Side-chain swaps in a minibinder against a carboxymuconolactone decarboxylase family protein

The binder covered a largely helical surface of its target, a carboxymuconolactone decarboxylase family protein from Bryobacterales. Aromatic and aliphatic side chains formed the middle of this surface, with glutamates and arginines around it. All structures and binding effects were predicted from computer models, and none was measured.

Target sequence: MQDTLPRWLAEFQKKQPEVWRAFEALGQACHESGPLDEKTRRLVKLGIAIALRQEGAVHSAVRNAVNSGITEAELYHAAILSITTIGWPGAYAAMTWIEEALERRGAGDIPEG

Starting binder sequence: SKPFNQKNLNDPELKAFRRRVFYKMMKVIGEELLKEISEKEIDDFVDYMIADWKKNYLPRPSDEDESDYLYQ

Co-folded model of the target and the binder:
Amino acid sequence: MQDTLPRWLAEFQKKQPEVWRAFEALGQACHESGPLDEKTRRLVKLGIAIALRQEGAVHSAVRNAVNSGITEAELYHAAILSITTIGWPGAYAAMTWIEEALERRGAGDIPEG
Amino acid sequence: SKPFNQKNLNDPELKAFRRRVFYKMMKVIGEELLKEISEKEIDDFVDYMIADWKKNYLPRPSDEDESDYLYQ
Repeated sequence: MQDTLPRWLAEFQKKQPEVWRAFEALGQACHESGPLDEKTRRLVKLGIAIALRQEGAVHSAVRNAVNSGITEAELYHAAILSITTIGWPGAYAAMTWIEEALERRGAGDIPEG
Repeated sequence: SKPFNQKNLNDPELKAFRRRVFYKMMKVIGEELLKEISEKEIDDFVDYMIADWKKNYLPRPSDEDESDYLYQ
């Protein structure tokens, strides 16, 4: 159901394409600017999203991580690592968001690990 | 978020979902520990996590699914 961009975001991209392109270019530049490989970068980004305690950030980070070959066990391990930084409740909440993201994508198509 | 939504606190489907998340967490930590944990203890843990979350974090806007596209 969320395979396409929300209408308001599609309108922003049309009305402000230079801002959108600059945002995407910055994201790519940050992603490519150092020695970490793709999987490591995706796990670091997931850890940051978990620490922010933001459901949308975690969902996005999980989607990108799975696309890069990160397994379900590795996603959960990232959340477990956060327990000592953000506490059990925050880490558990992140795991529920991880599971939600997996269920949305994994309706028959994504390896479970 | 839906897993922590107060309106659906006792929804059987959400309770089952929360238990699945707990089981997957324990699969990574150590499956052998599950032999010693009852479903009531799992539910008590989940309830404690939800209660602590509610005390310590601001309410989120509804329909956070749209925010998935705002982060990279």

Helices 1 and 3 of the 72-residue binder lay over target W88, P89, Y92, M95 and T96, while helix 4 reached toward the target's N-terminal segment and H59. Each candidate was made from the best design so far, called the parent, and compared with it.

Candidate 1 combined K24->L and Y71->R. Binder K24, in helix 1, had formed salt bridges with target E72 and E99 and lain against Y76. Y71, in helix 4, had hydrogen-bonded to target Q54 and touched G56 and A57. One would expect this variant to bind far more weakly than the parent. It could not be placed reliably on the target. Leucine cannot pair with glutamates, a plausible cost, but the swaps were not tested separately.

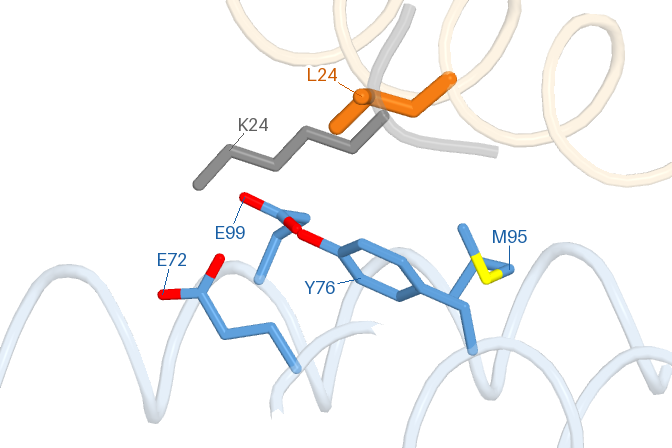
K24->L near target E72, Y76 and E99, with the old side chain gray, the new one orange and target residues blue. Only one of the repeated predictions is pictured each time, with dashes for its possible hydrogen bonds; only those that persist from model to model count as bonds in the text.

Candidate 2 carried D65->Y in helix 4, where the aspartate had paired with target R104. Its predicted affinity held about steady, and the parent was kept. The tyrosine rested on target P6, while binder E64 took up a salt bridge with R104, perhaps making up for the lost one.

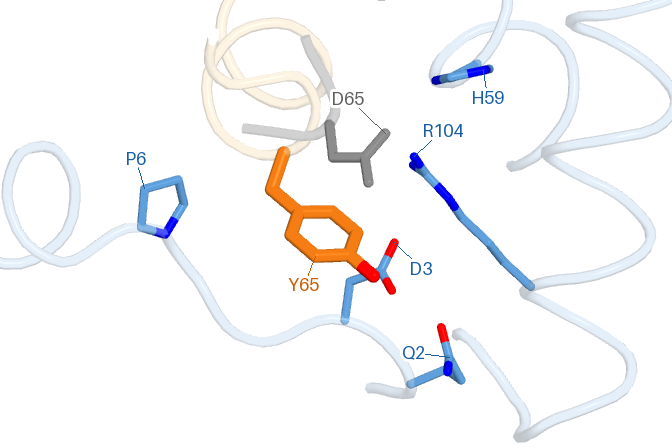
D65->Y with target P6, H59 and R104.

Candidate 3 joined F22->W with D68->M. Binder F22, in helix 1, had only grazed target Y92, whereas D68, in helix 4, had hydrogen-bonded to H59 and formed salt bridges with R63 and R104. The pair likely made the design a far looser binder. No dependable arrangement emerged. Removing an acid from between arginines may have been responsible, as may the bulkier ring at 22.

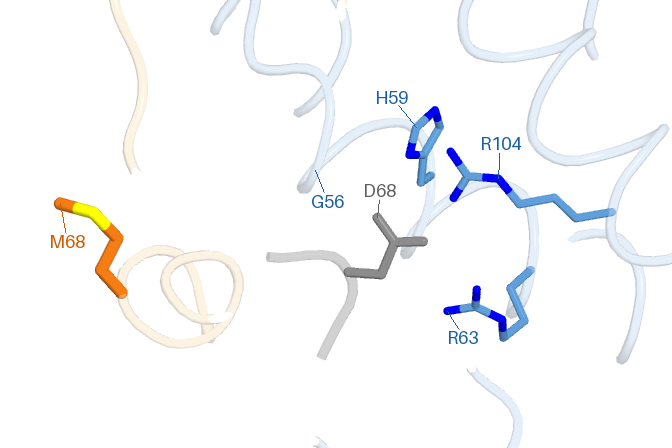
D68->M near target H59, R63 and R104, with the variant laid onto the parent's pose.

Candidate 4 introduced F45->M and M49->R in helix 3. Both original residues had lain against target W88 and Y92, and M49 also against P89. In the models, these swaps seemed to leave affinity much lower. The binder's placement was uncertain. A charge probably suited this nonpolar patch poorly, although losing the phenyl ring could also have mattered.

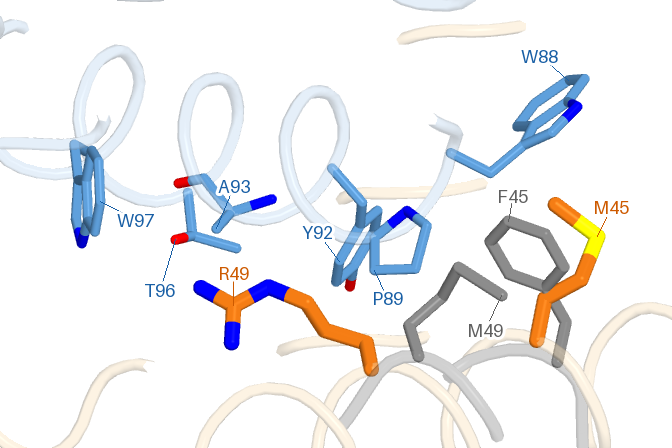
M49->R and F45->M near target W88, P89 and Y92, with the variant laid onto the parent's pose.

Candidate 5 paired F45->W with Y69->L. Binder F45 had sat on target W88 and Y92, while Y69, in helix 4, had touched T4, L5 and P6 and hydrogen-bonded to the T4 backbone. The interface was predicted to bind better, and this candidate became the parent. W45 kept the same partners, L69 touched only L5, and binder W53 gained contact with target P89. The larger indole may have covered the aromatic patch more fully, but this comparison could not apportion the gain.

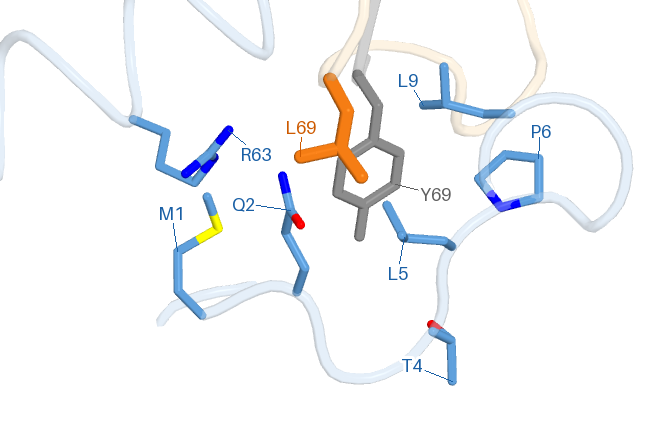
Y69->L with target T4, L5 and P6.

Candidate 6 made the reversal W45->F, removing the indole from target W88 and Y92 while keeping binder L69. One would expect it to bind more weakly than the parent. Phenylalanine reached the same residues, and binder K2 gained a salt bridge with target E55. The decline pointed to a contribution from tryptophan itself, presumably through its broader surface.

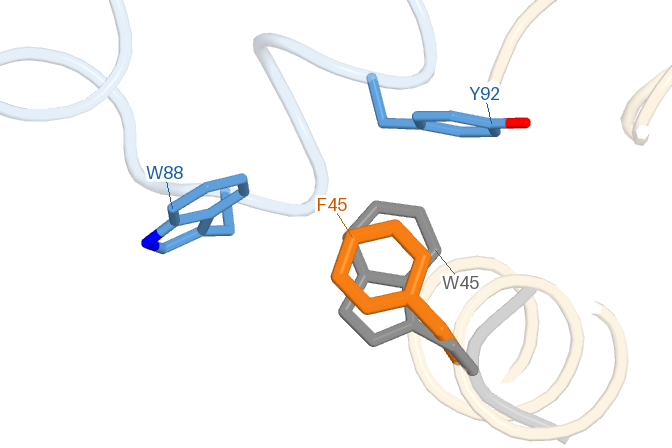
W45->F with target W88 and Y92.

Candidate 7 combined F4->Y in the N-terminal loop with M25->L in helix 1. Binder F4 had contacted target Y92, A93 and T96, and M25 had contacted I80 and M95. Computed affinity declined. Y4 made no lasting contact, while L25 met target I83, W88, A91, Y92 and M95, and binder K24 lost its salt bridge to E72. The wider reach at 25 apparently did not offset the losses, though neither swap was isolated.

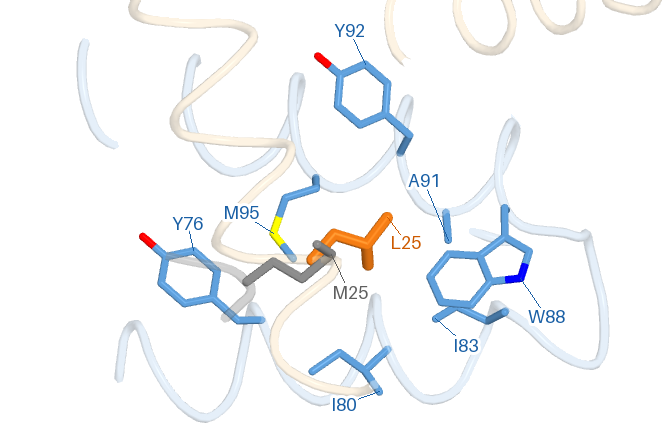
M25->L with target I80, I83, W88, Y92 and M95.

Candidate 8 made the reversal L69->Y, where leucine had touched target L5, and kept binder W45. This likely made it a looser binder than the parent. Tyrosine touched L5 and P6 without its earlier hydrogen bond, and in helix 1, binder V28 lost target A73 and H77. Leucine thus appeared to contribute too, although the local contacts did not explain why.

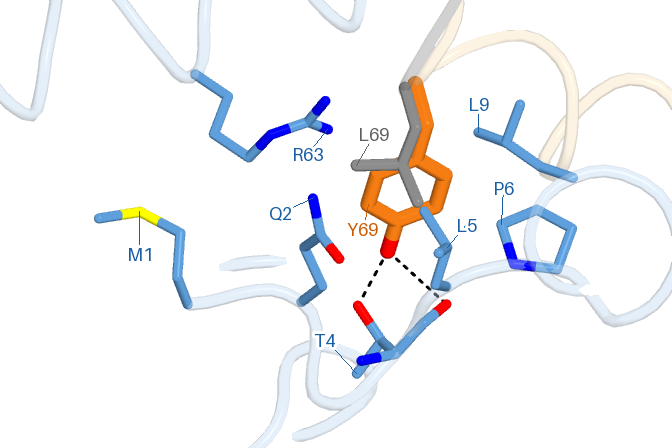
L69->Y with target T4, L5 and P6.

Candidate 9 coupled W45->F with D52->Y, both in helix 3. Binder W45 had covered target W88 and Y92, and D52 had rested on P89. The modelled affinity seemed to end up lower. Both new residues kept those partners. Since W45->F alone had been unfavorable, it could account for the decline, leaving the effect of Y52 unclear.

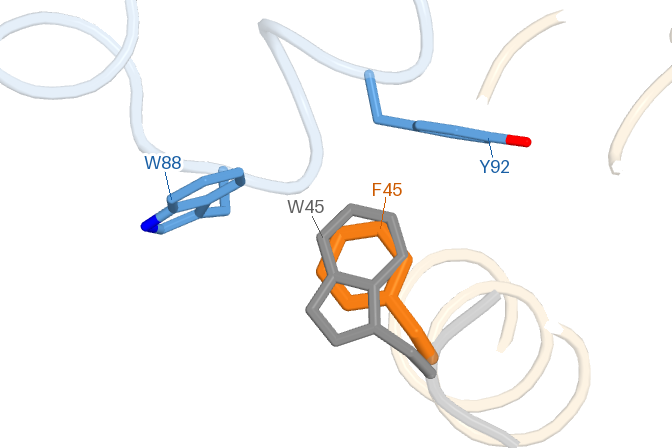
W45->F with target W88 and Y92.

Candidate 10 carried F17->N and M49->F. Binder F17, in helix 1, had spanned target T96, E99, E100 and E103, and M49 had lain on W88, P89 and Y92. The interface was predicted to bind far worse. The binder shifted, N17 merely brushed E103, and binder K24 lost its pairing with E72, while F49 kept the methionine's partners. Losing the broad ring at 17 was a likely cause, but a rigid ring at 49 might also have displaced the binder.

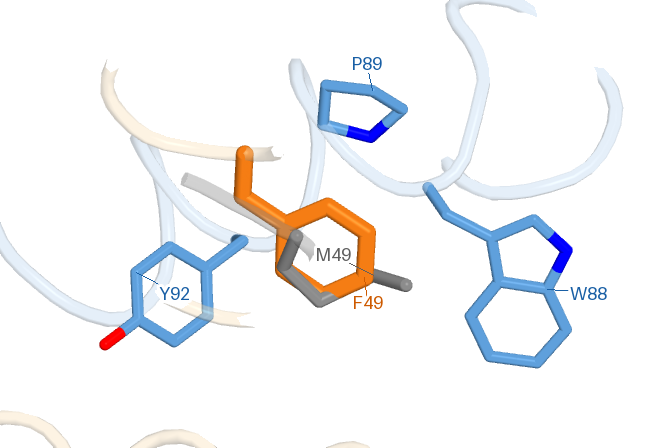
M49->F with target W88, P89 and Y92.

Candidate 11 brought together S1->P and M25->A. Binder S1 had only skimmed target E55, E100 and R104 in this parent, while M25 had touched I80 and M95. One would expect weaker binding from this variant. P1 had no persistent partner, A25 retained only M95, and binder W45 lost Y92. Alanine was probably too short to fill the site, although a cost from proline could not be excluded.

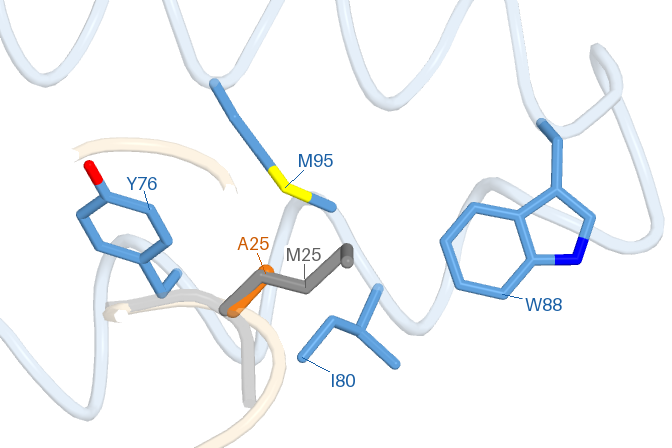
M25->A with target I80, W88 and M95.

Candidate 12 carried N5->S at a binder loop position with no regular target contact. Predicted affinity stayed about level, and the swap was not adopted. Serine just reached target E100, and binder F4 lost A93 and T96, suggesting that this loop could rearrange at little cost.

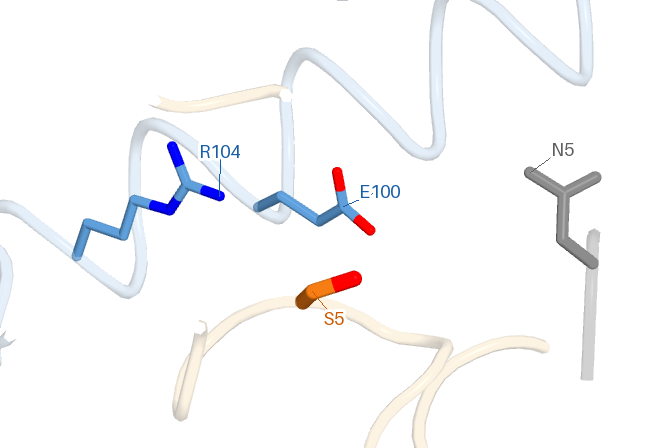
N5->S near target E100 and R104, with the old binder laid onto the new pose.

Candidate 13 carried D52->M, replacing the aspartate beside target P89. The swap likely made the design a looser binder. Methionine still touched P89, and the distant binder L70 lost target L9. These contacts did not readily explain the decline, but added hydrophobicity here brought no apparent benefit.

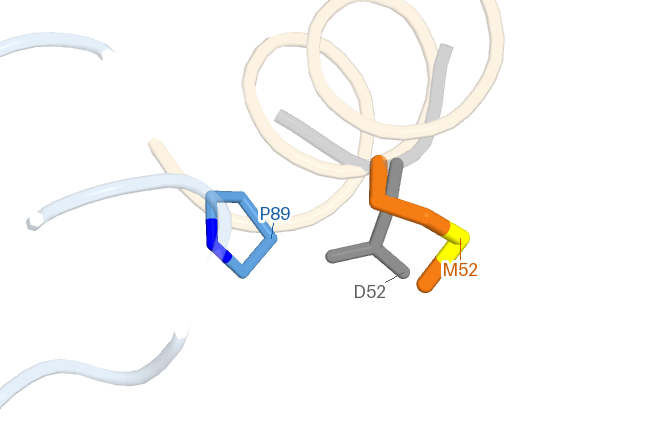
D52->M with target P89.

Candidate 14 changed the binder's C-terminal residue with Q72->D. The glutamine had touched target F23 and made backbone hydrogen bonds to H31 and R42. It seemed that computed affinity remained roughly where it was, and the parent stood. Aspartate hydrogen-bonded to target N64 instead, consistent with a chain end able to trade partners.

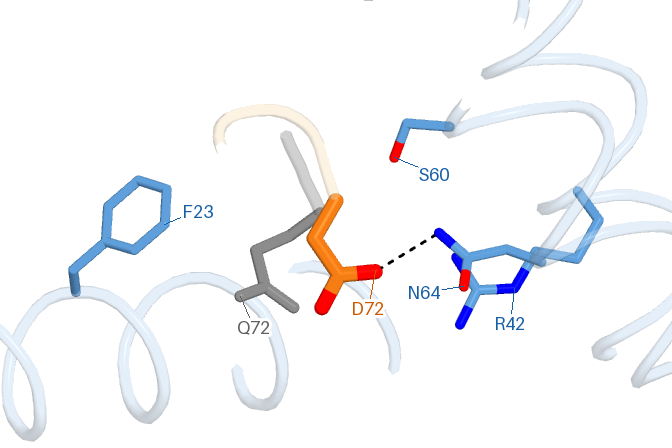
Q72->D with target F23, R42 and N64.

Candidate 15 combined F4->M and F22->Y. Binder F4 had lain against target Y92, A93 and T96, and F22 had only lightly met Y92. The modelled interface bound far worse. It had no trustworthy geometry from which to read contacts. Both candidates that enlarged F22 had fared badly, as had both that replaced F4, but every one carried a second swap.

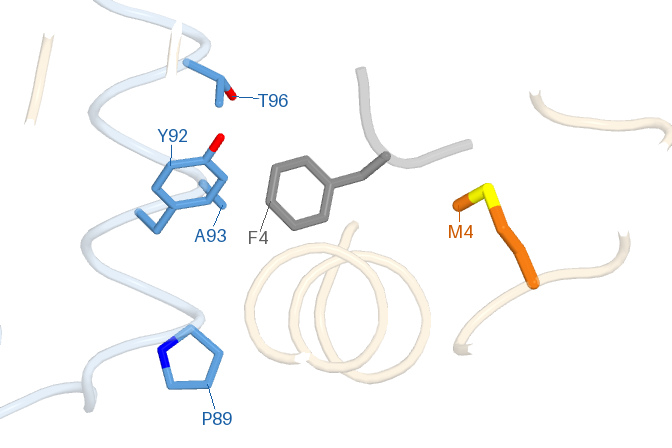
F4->M near target Y92, A93 and T96, with the variant laid onto the parent's pose.

Candidate 16 carried R18->Y in helix 1, where the arginine had contributed only a backbone hydrogen bond to target Y92. One would expect this variant to bind far more tightly, and it replaced the parent. Y18 kept that bond and added side-chain contact with Y92 and T96. The binder shifted, with F4 moving from target A93 and T96 to E100 and E103, and P3 meeting R104. An aromatic ring probably suited this uncharged surface better than arginine, though the repositioning may also have helped.

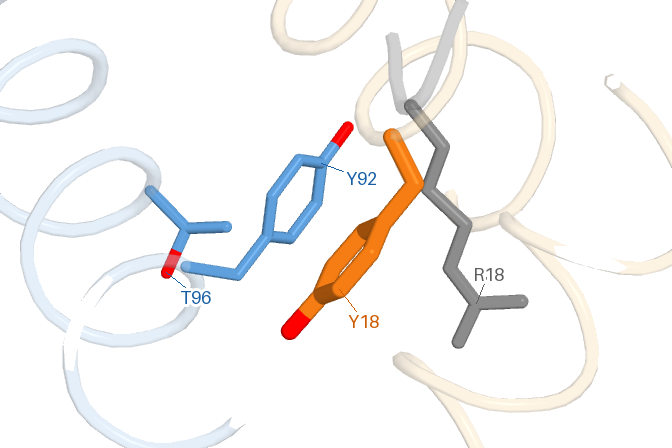
R18->Y with target Y92 and T96.

The best design overall was therefore candidate 16, carrying R18->Y, F45->W and Y69->L. It had a confidently modelled interface and was predicted to bind far better than the starting binder.

Final binder sequence: SKPFNQKNLNDPELKAFYRRVFYKMMKVIGEELLKEISEKEIDDWVDYMIADWKKNYLPRPSDEDESDLLYQ

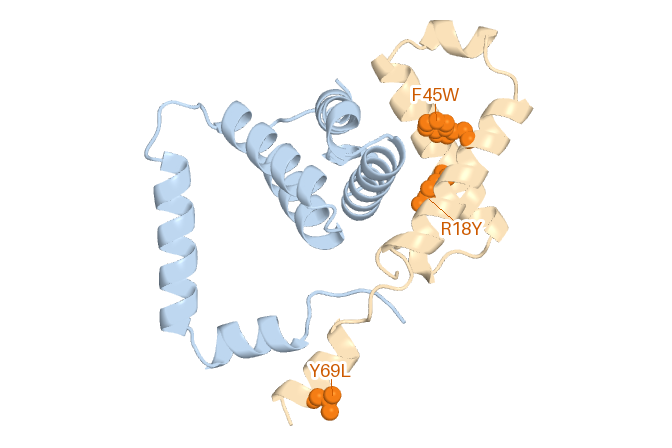
The final complex, with the target pale blue, the binder pale orange and the side chains that differ from the start as orange spheres.

The predictions favored large, uncharged side chains over target W88, P89, Y92, M95 and T96. The clearest preferences were tyrosine at binder position 18 and tryptophan at 45. Binder F17, V21, M25 and M49 completed this core, and V28 and I29 extended it to target I80. At the rim, the favored design set positive charges against glutamates, pairing binder K24 with E72 and E99, R20 with E103, and K7 with E55. Leucine was preferred to tyrosine at 69, although helix 4 no longer featured among the final contacts, and the swaps tried at 5, 65 and 72 made little difference.

The models argued directly against phenylalanine at 45 and methionine at 52. On the weaker evidence of paired swaps, they also discouraged shrinking F17 or M25, enlarging F22, replacing F4, putting a charge or a rigid ring at 49, and removing the charges at 24 and 68.